The target is a 5'-3' exonuclease from the Terrabacteria group, possibly just one domain of it.

Target sequence: MGKLILIDGNSIANRAFYALPLLTNEKGIYTNAVYGFAMMLNNVLENEKPDHVLVAFDAGKTTFRHQTFKGYKGGRQKTPSELSEQFPFIRELLDAYDIPHYELKDYEADDIIGTLAKKAEQDKLETIIITGDRDLTQLASEQTTVYITRKGITDMEKKHT

Starting minibinder: MIKRIIKIIKPFLVFLKYLLAEVRGLKKSDLSDKEKKKILKQFAKDFEKETRRFKRQIKEALQ

Folding the sequences together gives this model.
């Protein structure tokens, strides 16, 4: 029986970004979300020692519907450019860790995670979902545990069914 | 094996890269001295924890 960790990449990067001061390095580059993401990864890998890890990312922030409707309400707030600029570095971090990361055009990370969690449950894999989004707790089951990040990027609240 | 050790070293070096970037940014910032000291203490704790993890992983890989 293997152990799988599914990480909500955008949610975690966003939480890391707001948990640390927004400061540039000596080259004028923002790396606070990258650092926070690295700290979360290190803690998860040590604490859970999984057999497999996958990070899911949103394909994009602006959908066709957002661009079509002038004055649209209920759209998500735009990701700050300071965070958006860090996603390539977060992907490079994951490459250094040999951790696969994945996005699908027109799908959000929670869609990818939901699909993979259902397949993992059918295969009887112990599955851990790591996210800052409490809506994903709906995926909790006998074989799937959802960890919700709390204060700071290393504090997590465990959720079971 | 040398390949197992490299897989331990690469993540640690990347962590150090971004820790140093955060420390340098903090030193240049307009935050108060009190806020800087608080954040530096947390970075020091992060460094100590990750160094212990790194040393343990190397020891285990050599066994």
């Amino acid at each position: 029986m293997g152990k799988l960790i599914l990480i909500d990449g955008n949610s975690i990067a966003n939480r890391a970004f707001y948990a640390l001061p927004l400061l540039t390095n000596e080259k004028g580059i923002y790396t606070n979300a990258v650092y926070g993401f690295a700290m979360m990864l290190n803690n998860v890998l040590e604490n859970e020692k999984p057999d497999h890890v996958l990070v899911a990312f949103d394909a994009g922030k602006t959908t066709f519907r957002h661009q079509t409707f002038k004055g649209y309400k209920g759209g998500r707030q735009k990701t700050p450019s300071e965070l958006s600029e860090q996603f390539p570095f977060i992907r490079e971090l994951l490459d250094a860790y040999d951790i696969p990361h994945y996005e699908l055009k027109d799908y959000e990370a929670d869609d990818i995670i939901g699909t993979l969690a259902k397949k993992a449950e059918q295969d009887k894999l112990e599955t851990i979902i790591i996210t800052g989004d409490r809506d994903l707790t709906q995926l909790a089951s006998e074989q799937t545990t959802v960890y919700i990040t709390r204060k700071g990027i290393t504090d997590m609240e465990k959720k079971h069914t | 094996m040398i390949k197992r050790i490299i897989k331990i070293i690469k993540p640690f070096l990347v962590f150090l890269k971004y820790l140093l970037a955060e420390v340098r940014g903090l030193k240049k910032s307009d935050l108060s001295d009190k806020e800087k000291k608080k954040i530096l203490k947390q970075f020091a704790k992060d460094f100590e924890k990750e160094t212990r993890r790194f040393k343990r992983q190397i020891k285990e890989a050599l066994q």

All structures and binding effects described here come from computation, and none has been measured.

## Mutant 1: D46L

D46L, in the binder's second helix, is predicted to impair binding severely. The aspartate hydrogen-bonds to target Y35 and rests against target M39, whereas the leucine mutant cannot be placed reliably on the target. The lost hydrogen bond is a likely cause. The starting design remains the parent.

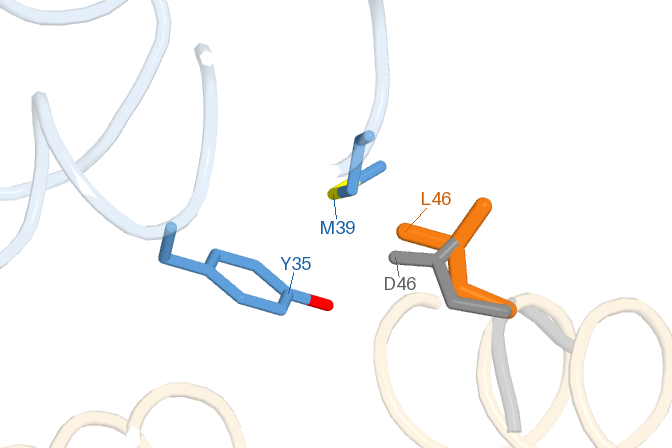
D46L is shown with the old side chain in gray, the new one in orange, and target Y35 and M39 in blue. Dashes in these pictures mark polar contacts in a single prediction; the text follows the consensus of the predictions, so the two can differ.

## Mutant 2: L19M

In the first helix, L19M is predicted to impair binding and is dropped. Both side chains lie against target Y35, so the contacts do not explain the difference. Branched leucine may simply fit the ring better than flexible methionine.

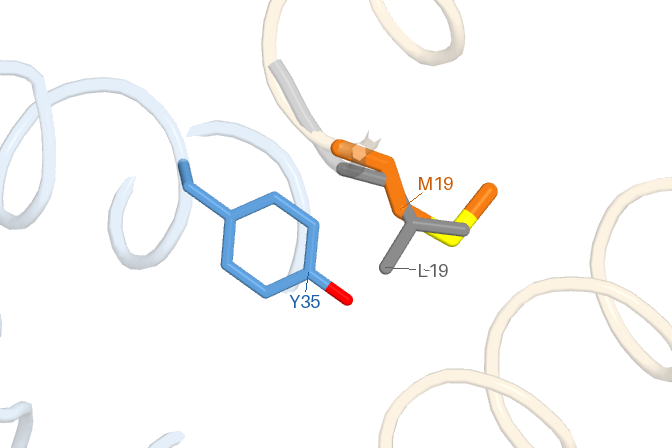
L19M appears beside target Y35.

## Mutant 3: K7Y

Predicted binding is also impaired by K7Y, early in the first helix. Lysine and tyrosine each only graze target D98. Losing a positive charge near that carboxylate may be the cost, and the parent keeps its lysine.

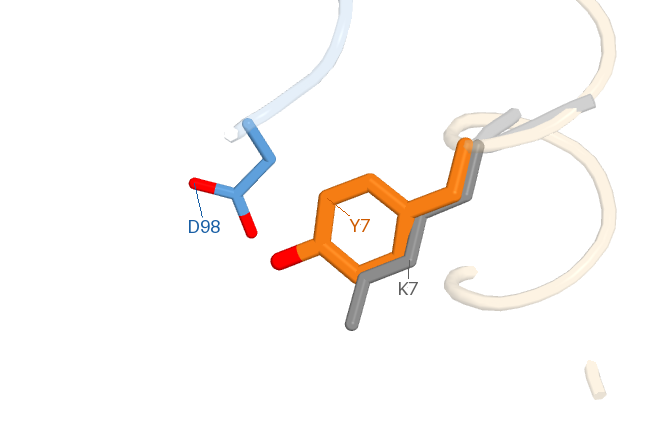
K7Y is drawn with target D98.

## Mutant 4: L19R

L19R is predicted to impair binding greatly. Leucine covers target Y35, but with arginine no dependable binding mode emerges. Taken with the methionine result, this suggests a site suited to a compact hydrophobic group and hostile to charge.

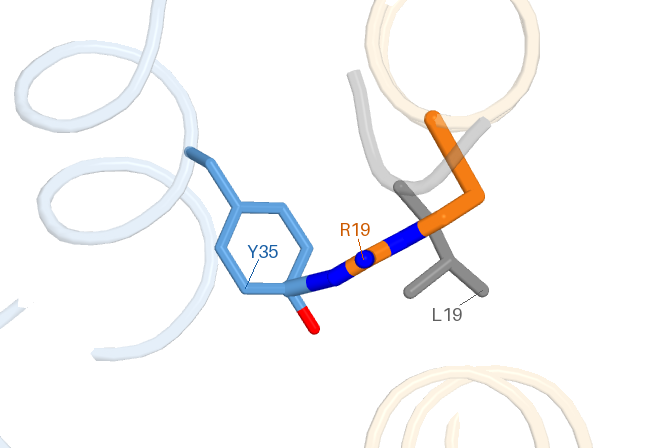
L19R is shown next to target Y35.

## Mutant 5: D46N

D46N leaves predicted binding essentially unchanged. Asparagine preserves both the hydrogen bond to target Y35 and the contact with target M39. Since leucine fares so poorly here, hydrogen bonding probably matters more than negative charge. The parent retains aspartate.

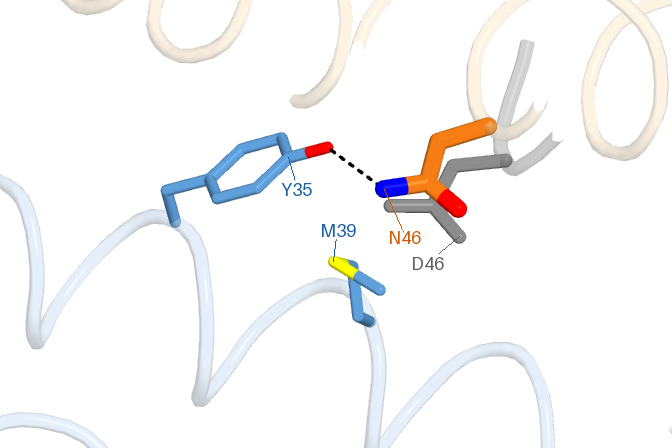
D46N appears with target Y35 and M39.

## Mutant 6: P11V

P11V is predicted to improve binding, and this mutant becomes the parent. Valine sits against target Y97, as proline does. Nearby, binder K10 gains contact with target A96, while binder V14 eases away from target L93. Valine restores a backbone NH within the first helix, which may let the helix seat better.

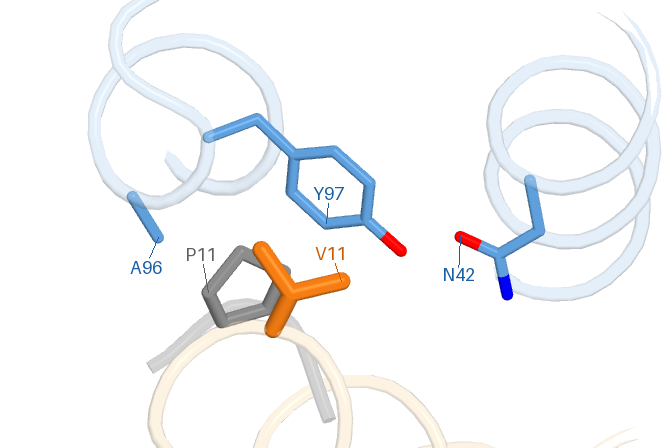
P11V is shown among target N42, A96 and Y97.

## Mutant 7: Y18F

The first-helix replacement Y18F is predicted to impair binding sharply. Phenylalanine keeps tyrosine's contacts with target T31, V34 and Y35 and adds target F89. Binder K17 gains a salt bridge to target E92, while binder K28 loses a hydrogen bond to the backbone of target N25. These changes do not readily explain so large a penalty.

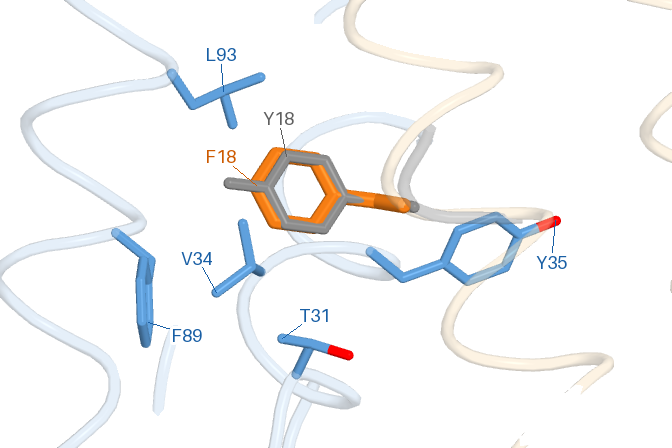
Y18F is drawn with target T31, V34, Y35, F89 and L93.

## Mutant 8: L26W

With L26W, late in the first helix, predicted binding is badly impaired. Tryptophan keeps leucine's contact with target L23 and also reaches target P21, but binder I39 loses its own contact with that proline. The indole may be crowding out a better-placed neighbor.

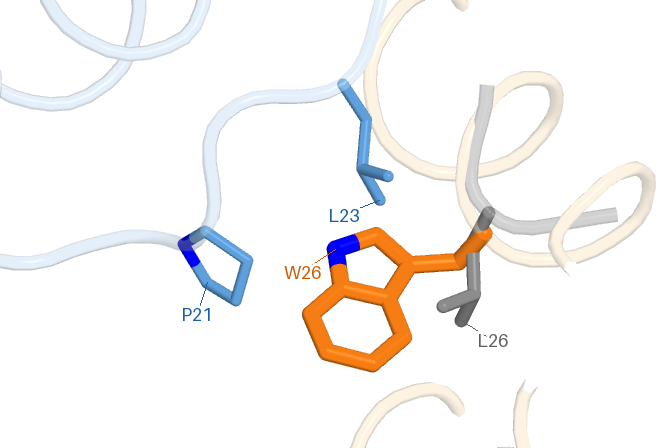
L26W appears beside target P21 and L23.

## Mutant 9: F15D

F15D is predicted to impair binding heavily. From the first helix, phenylalanine presses against target Y35 and M39. Aspartate instead hydrogen-bonds to target N42 and Y97, and the binder shifts, losing contacts with target N25 and E46. The new polar bonds apparently cannot make up for the aromatic packing.

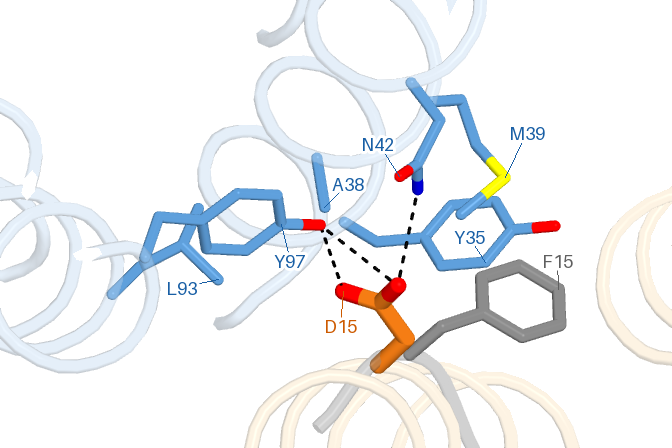
F15D is shown with target Y35, M39, N42, Y97 and their neighbors.

## Mutant 10: E50F

On the second helix, E50F strongly impairs predicted binding. Glutamate touches target M39 and N42 and hydrogen-bonds to the latter, while phenylalanine retains only the packing against N42. Despite gains near target L93, binder Y18 loses contact with target Y35, and binder I39 with target P21. The ring seems both to remove a polar anchor and to disturb the wider fit.

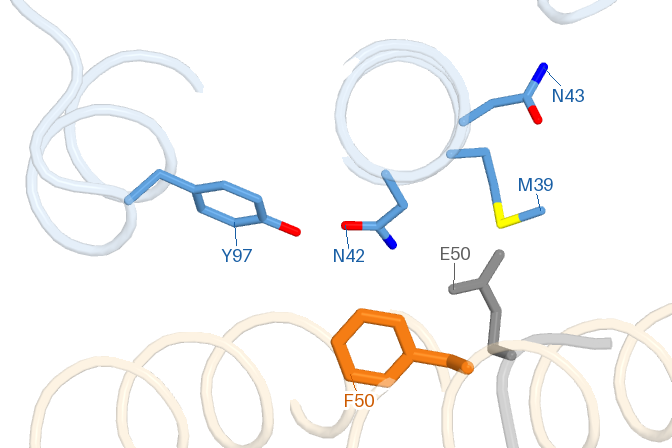
E50F is drawn among target M39, N42, N43 and Y97.

## Mutant 11: L31Y

L31Y, in the loop between the binder's helices, is predicted to improve binding and joins V11 in the parent. Leucine makes no lasting contact, whereas tyrosine reaches target P21 and L23, probably extending the buried surface. Binder L26 gives up its contact with target L23, and binder K7 settles against target D98.

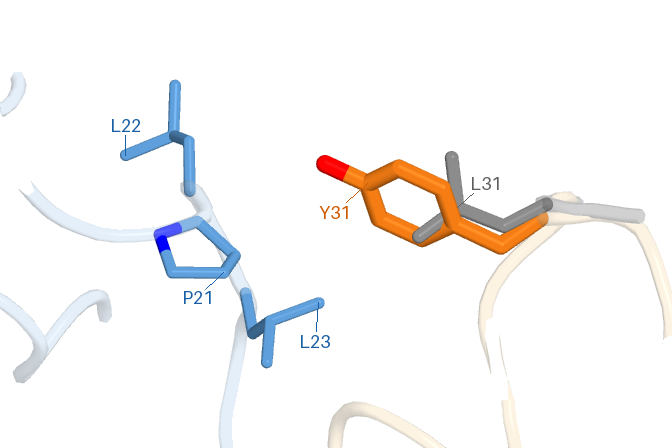
L31Y appears with target P21, L22 and L23.

## Mutant 12: V14E

V14E is predicted to impair binding severely. This first-helix valine only brushes target L93, A96 and Y97, yet glutamate leaves the binder without a well-defined position. A carboxylate is presumably costly to bury against this largely nonpolar patch.

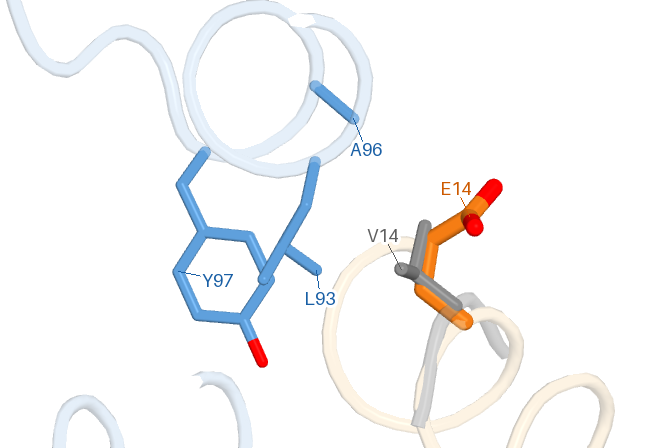
V14E is laid onto the parent's pose beside target L93, A96 and Y97.

## Mutant 13: F43L

The second-helix replacement F43L impairs predicted binding and is not kept. Phenylalanine spans target L23 and Y35, but leucine reaches only Y35, and binder E22 loses its hydrogen bond to target T31. Leucine seems too small to bridge the target's loop and helix.

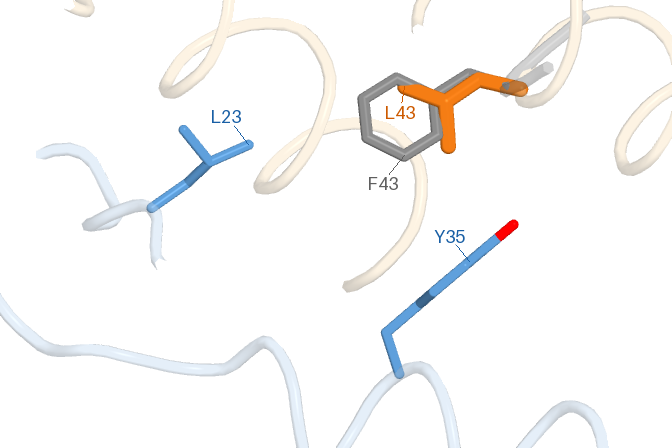
F43L is shown with target L23 and Y35.

## Mutant 14: V11Y

V11Y is predicted to impair binding greatly. Tyrosine keeps valine's packing against target Y97 and adds a hydrogen bond to its backbone. Binder K7, however, loses its own bond to that backbone and its contact with target D98. The position appears to suit a small side chain that leaves room for the lysine.

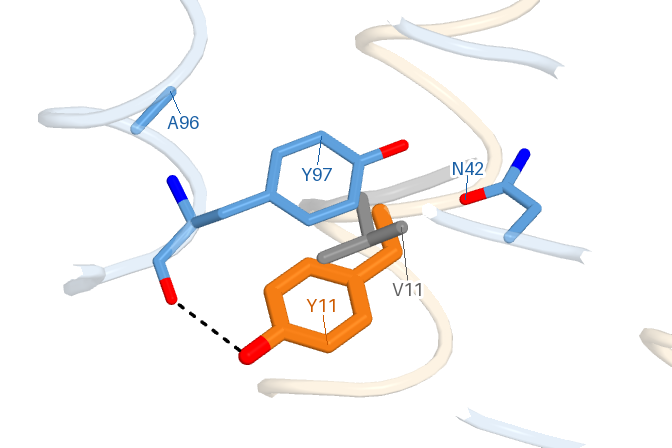
V11Y is drawn near target N42, A96 and Y97.

## Mutant 15: K28N

K28N, at the end of the first helix, makes no appreciable difference to predicted binding, so the parent stands. Lysine only skims target E26 and asparagine has no persistent partner, as one would expect of a peripheral position.

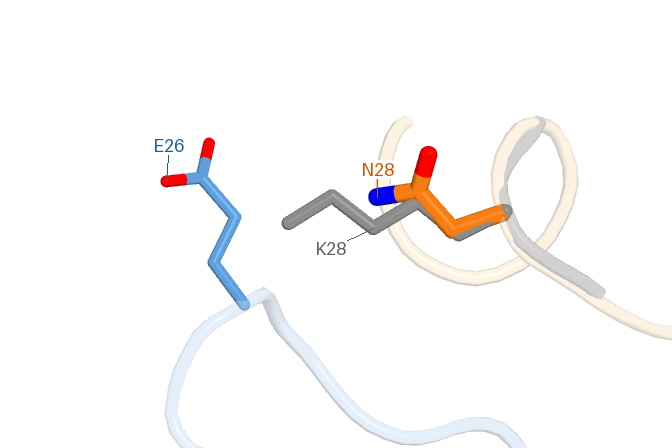
K28N appears with target E26.

## Mutant 16: Y31V

Y31V is predicted to impair binding. Valine loses tyrosine's contacts with target P21 and L23, although binder L26 returns to the latter. Neither valine nor leucine engages the target steadily from here, which suggests that tyrosine's reach is what counts.

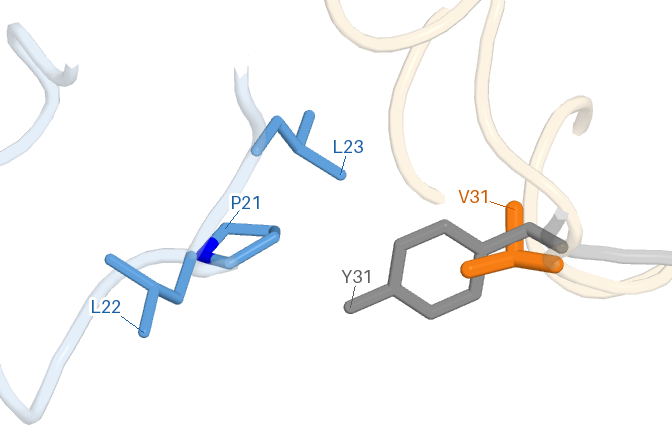
Y31V is shown beside target P21, L22 and L23.

## Mutant 17: R53H

Predicted binding stays about level with R53H, in the second helix. Arginine hydrogen-bonds to target N43 and the backbone of target N42, and lies against target N42 and E46. Histidine keeps only the E46 contact. Either those bonds contribute little, or a new salt bridge from binder K28 to target E26 compensates. Arginine stays in the parent.

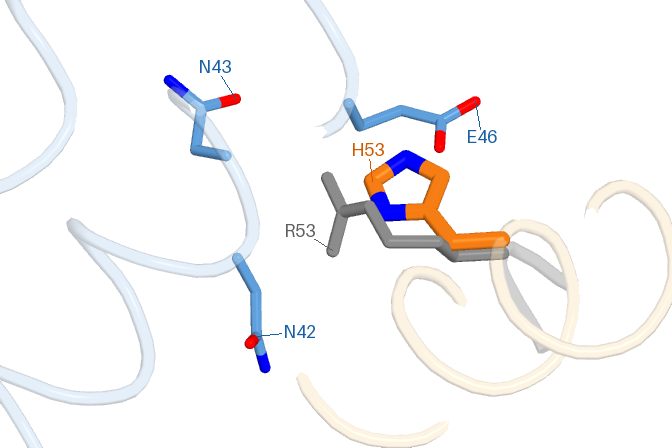
R53H is drawn with target N42, N43 and E46.

## Mutant 18: Y18F

Made in the parent that now carries Y31, Y18F is again predicted to impair binding sharply. As before, the ring keeps target T31, V34 and Y35 and adds target F89. The repeated result points to a role for the hydroxyl, though the contacts reveal no partner for it.

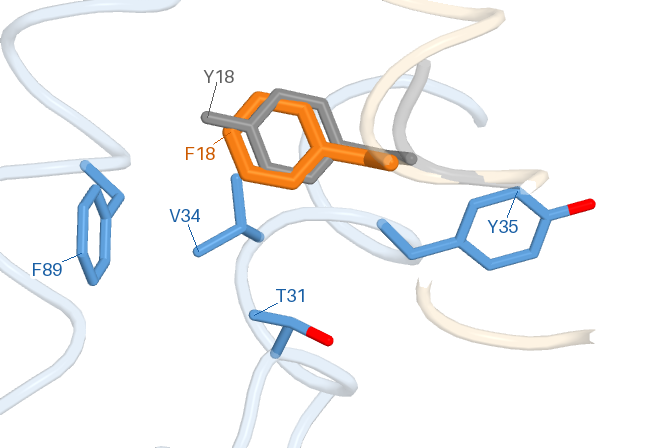
Y18F appears among target T31, V34, Y35 and F89.

## Mutant 19: E22M

E22M, in the first helix, is predicted to improve binding and is carried forward. Glutamate hydrogen-bonds to target T31 and lies against target N32 and Y35. Methionine gives up the bond but packs against all three and target L23, which binder L26 also regains. A nonpolar chain probably fills this site without the cost of desolvating a carboxylate.

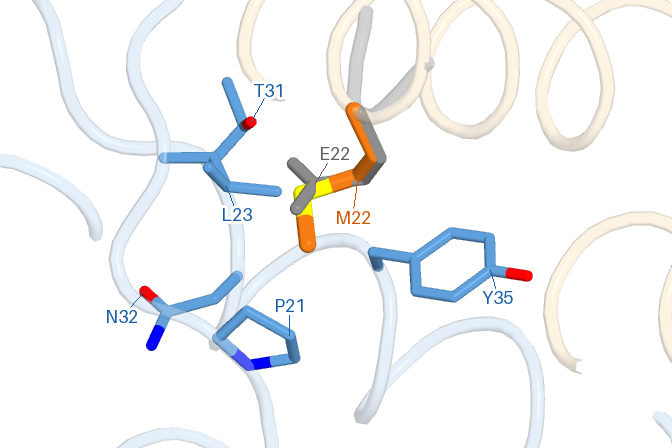
E22M is shown with target P21, L23, T31, N32 and Y35.

## The design and its interface

The best design of the series carries P11V+E22M+L31Y and is predicted to bind far better than the starting minibinder.

Final sequence: MIKRIIKIIKVFLVFLKYLLAMVRGLKKSDYSDKEKKKILKQFAKDFEKETRRFKRQIKEALQ

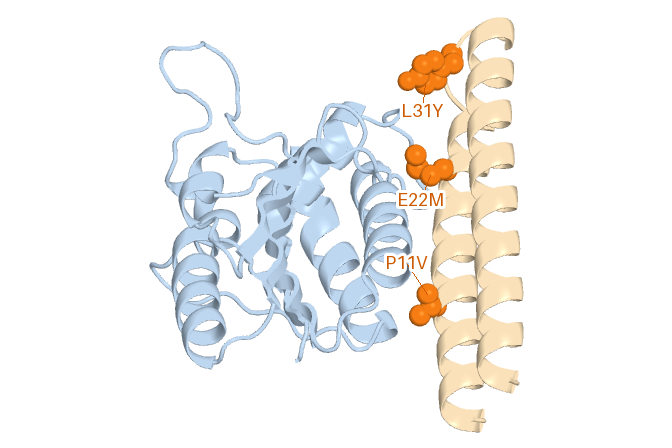
The whole final complex is shown with the target in pale blue, the binder in pale orange, and side chains that differ from the start as orange spheres.

The predictions favor a hydrophobic cluster around target Y35, made of binder F15, Y18, L19, M22 and F43. Among the residues tried, they prefer phenylalanine at 15 and 43, tyrosine with its hydroxyl at 18, leucine at 19 and methionine at 22. On one flank, binder Y31 has the reach to cover target P21 and L23. On the other, small nonpolar valines at binder positions 11 and 14 suit the surface around target Y97, with binder K7 near target D98.

Along the second helix, the predictions favor polar side chains: aspartate or asparagine at binder position 46 to hydrogen-bond to target Y35, and glutamate at 50 for target N42. Binder positions 28 and 53 each tolerate the one replacement tried.

The predictions argue against charge at binder positions 14, 15 and 19, bulky rings at 11 and 26, proline at 11, and nonpolar replacements at 46 and 50. An added contact is no guarantee of better predicted binding, especially when a neighboring residue loses its own.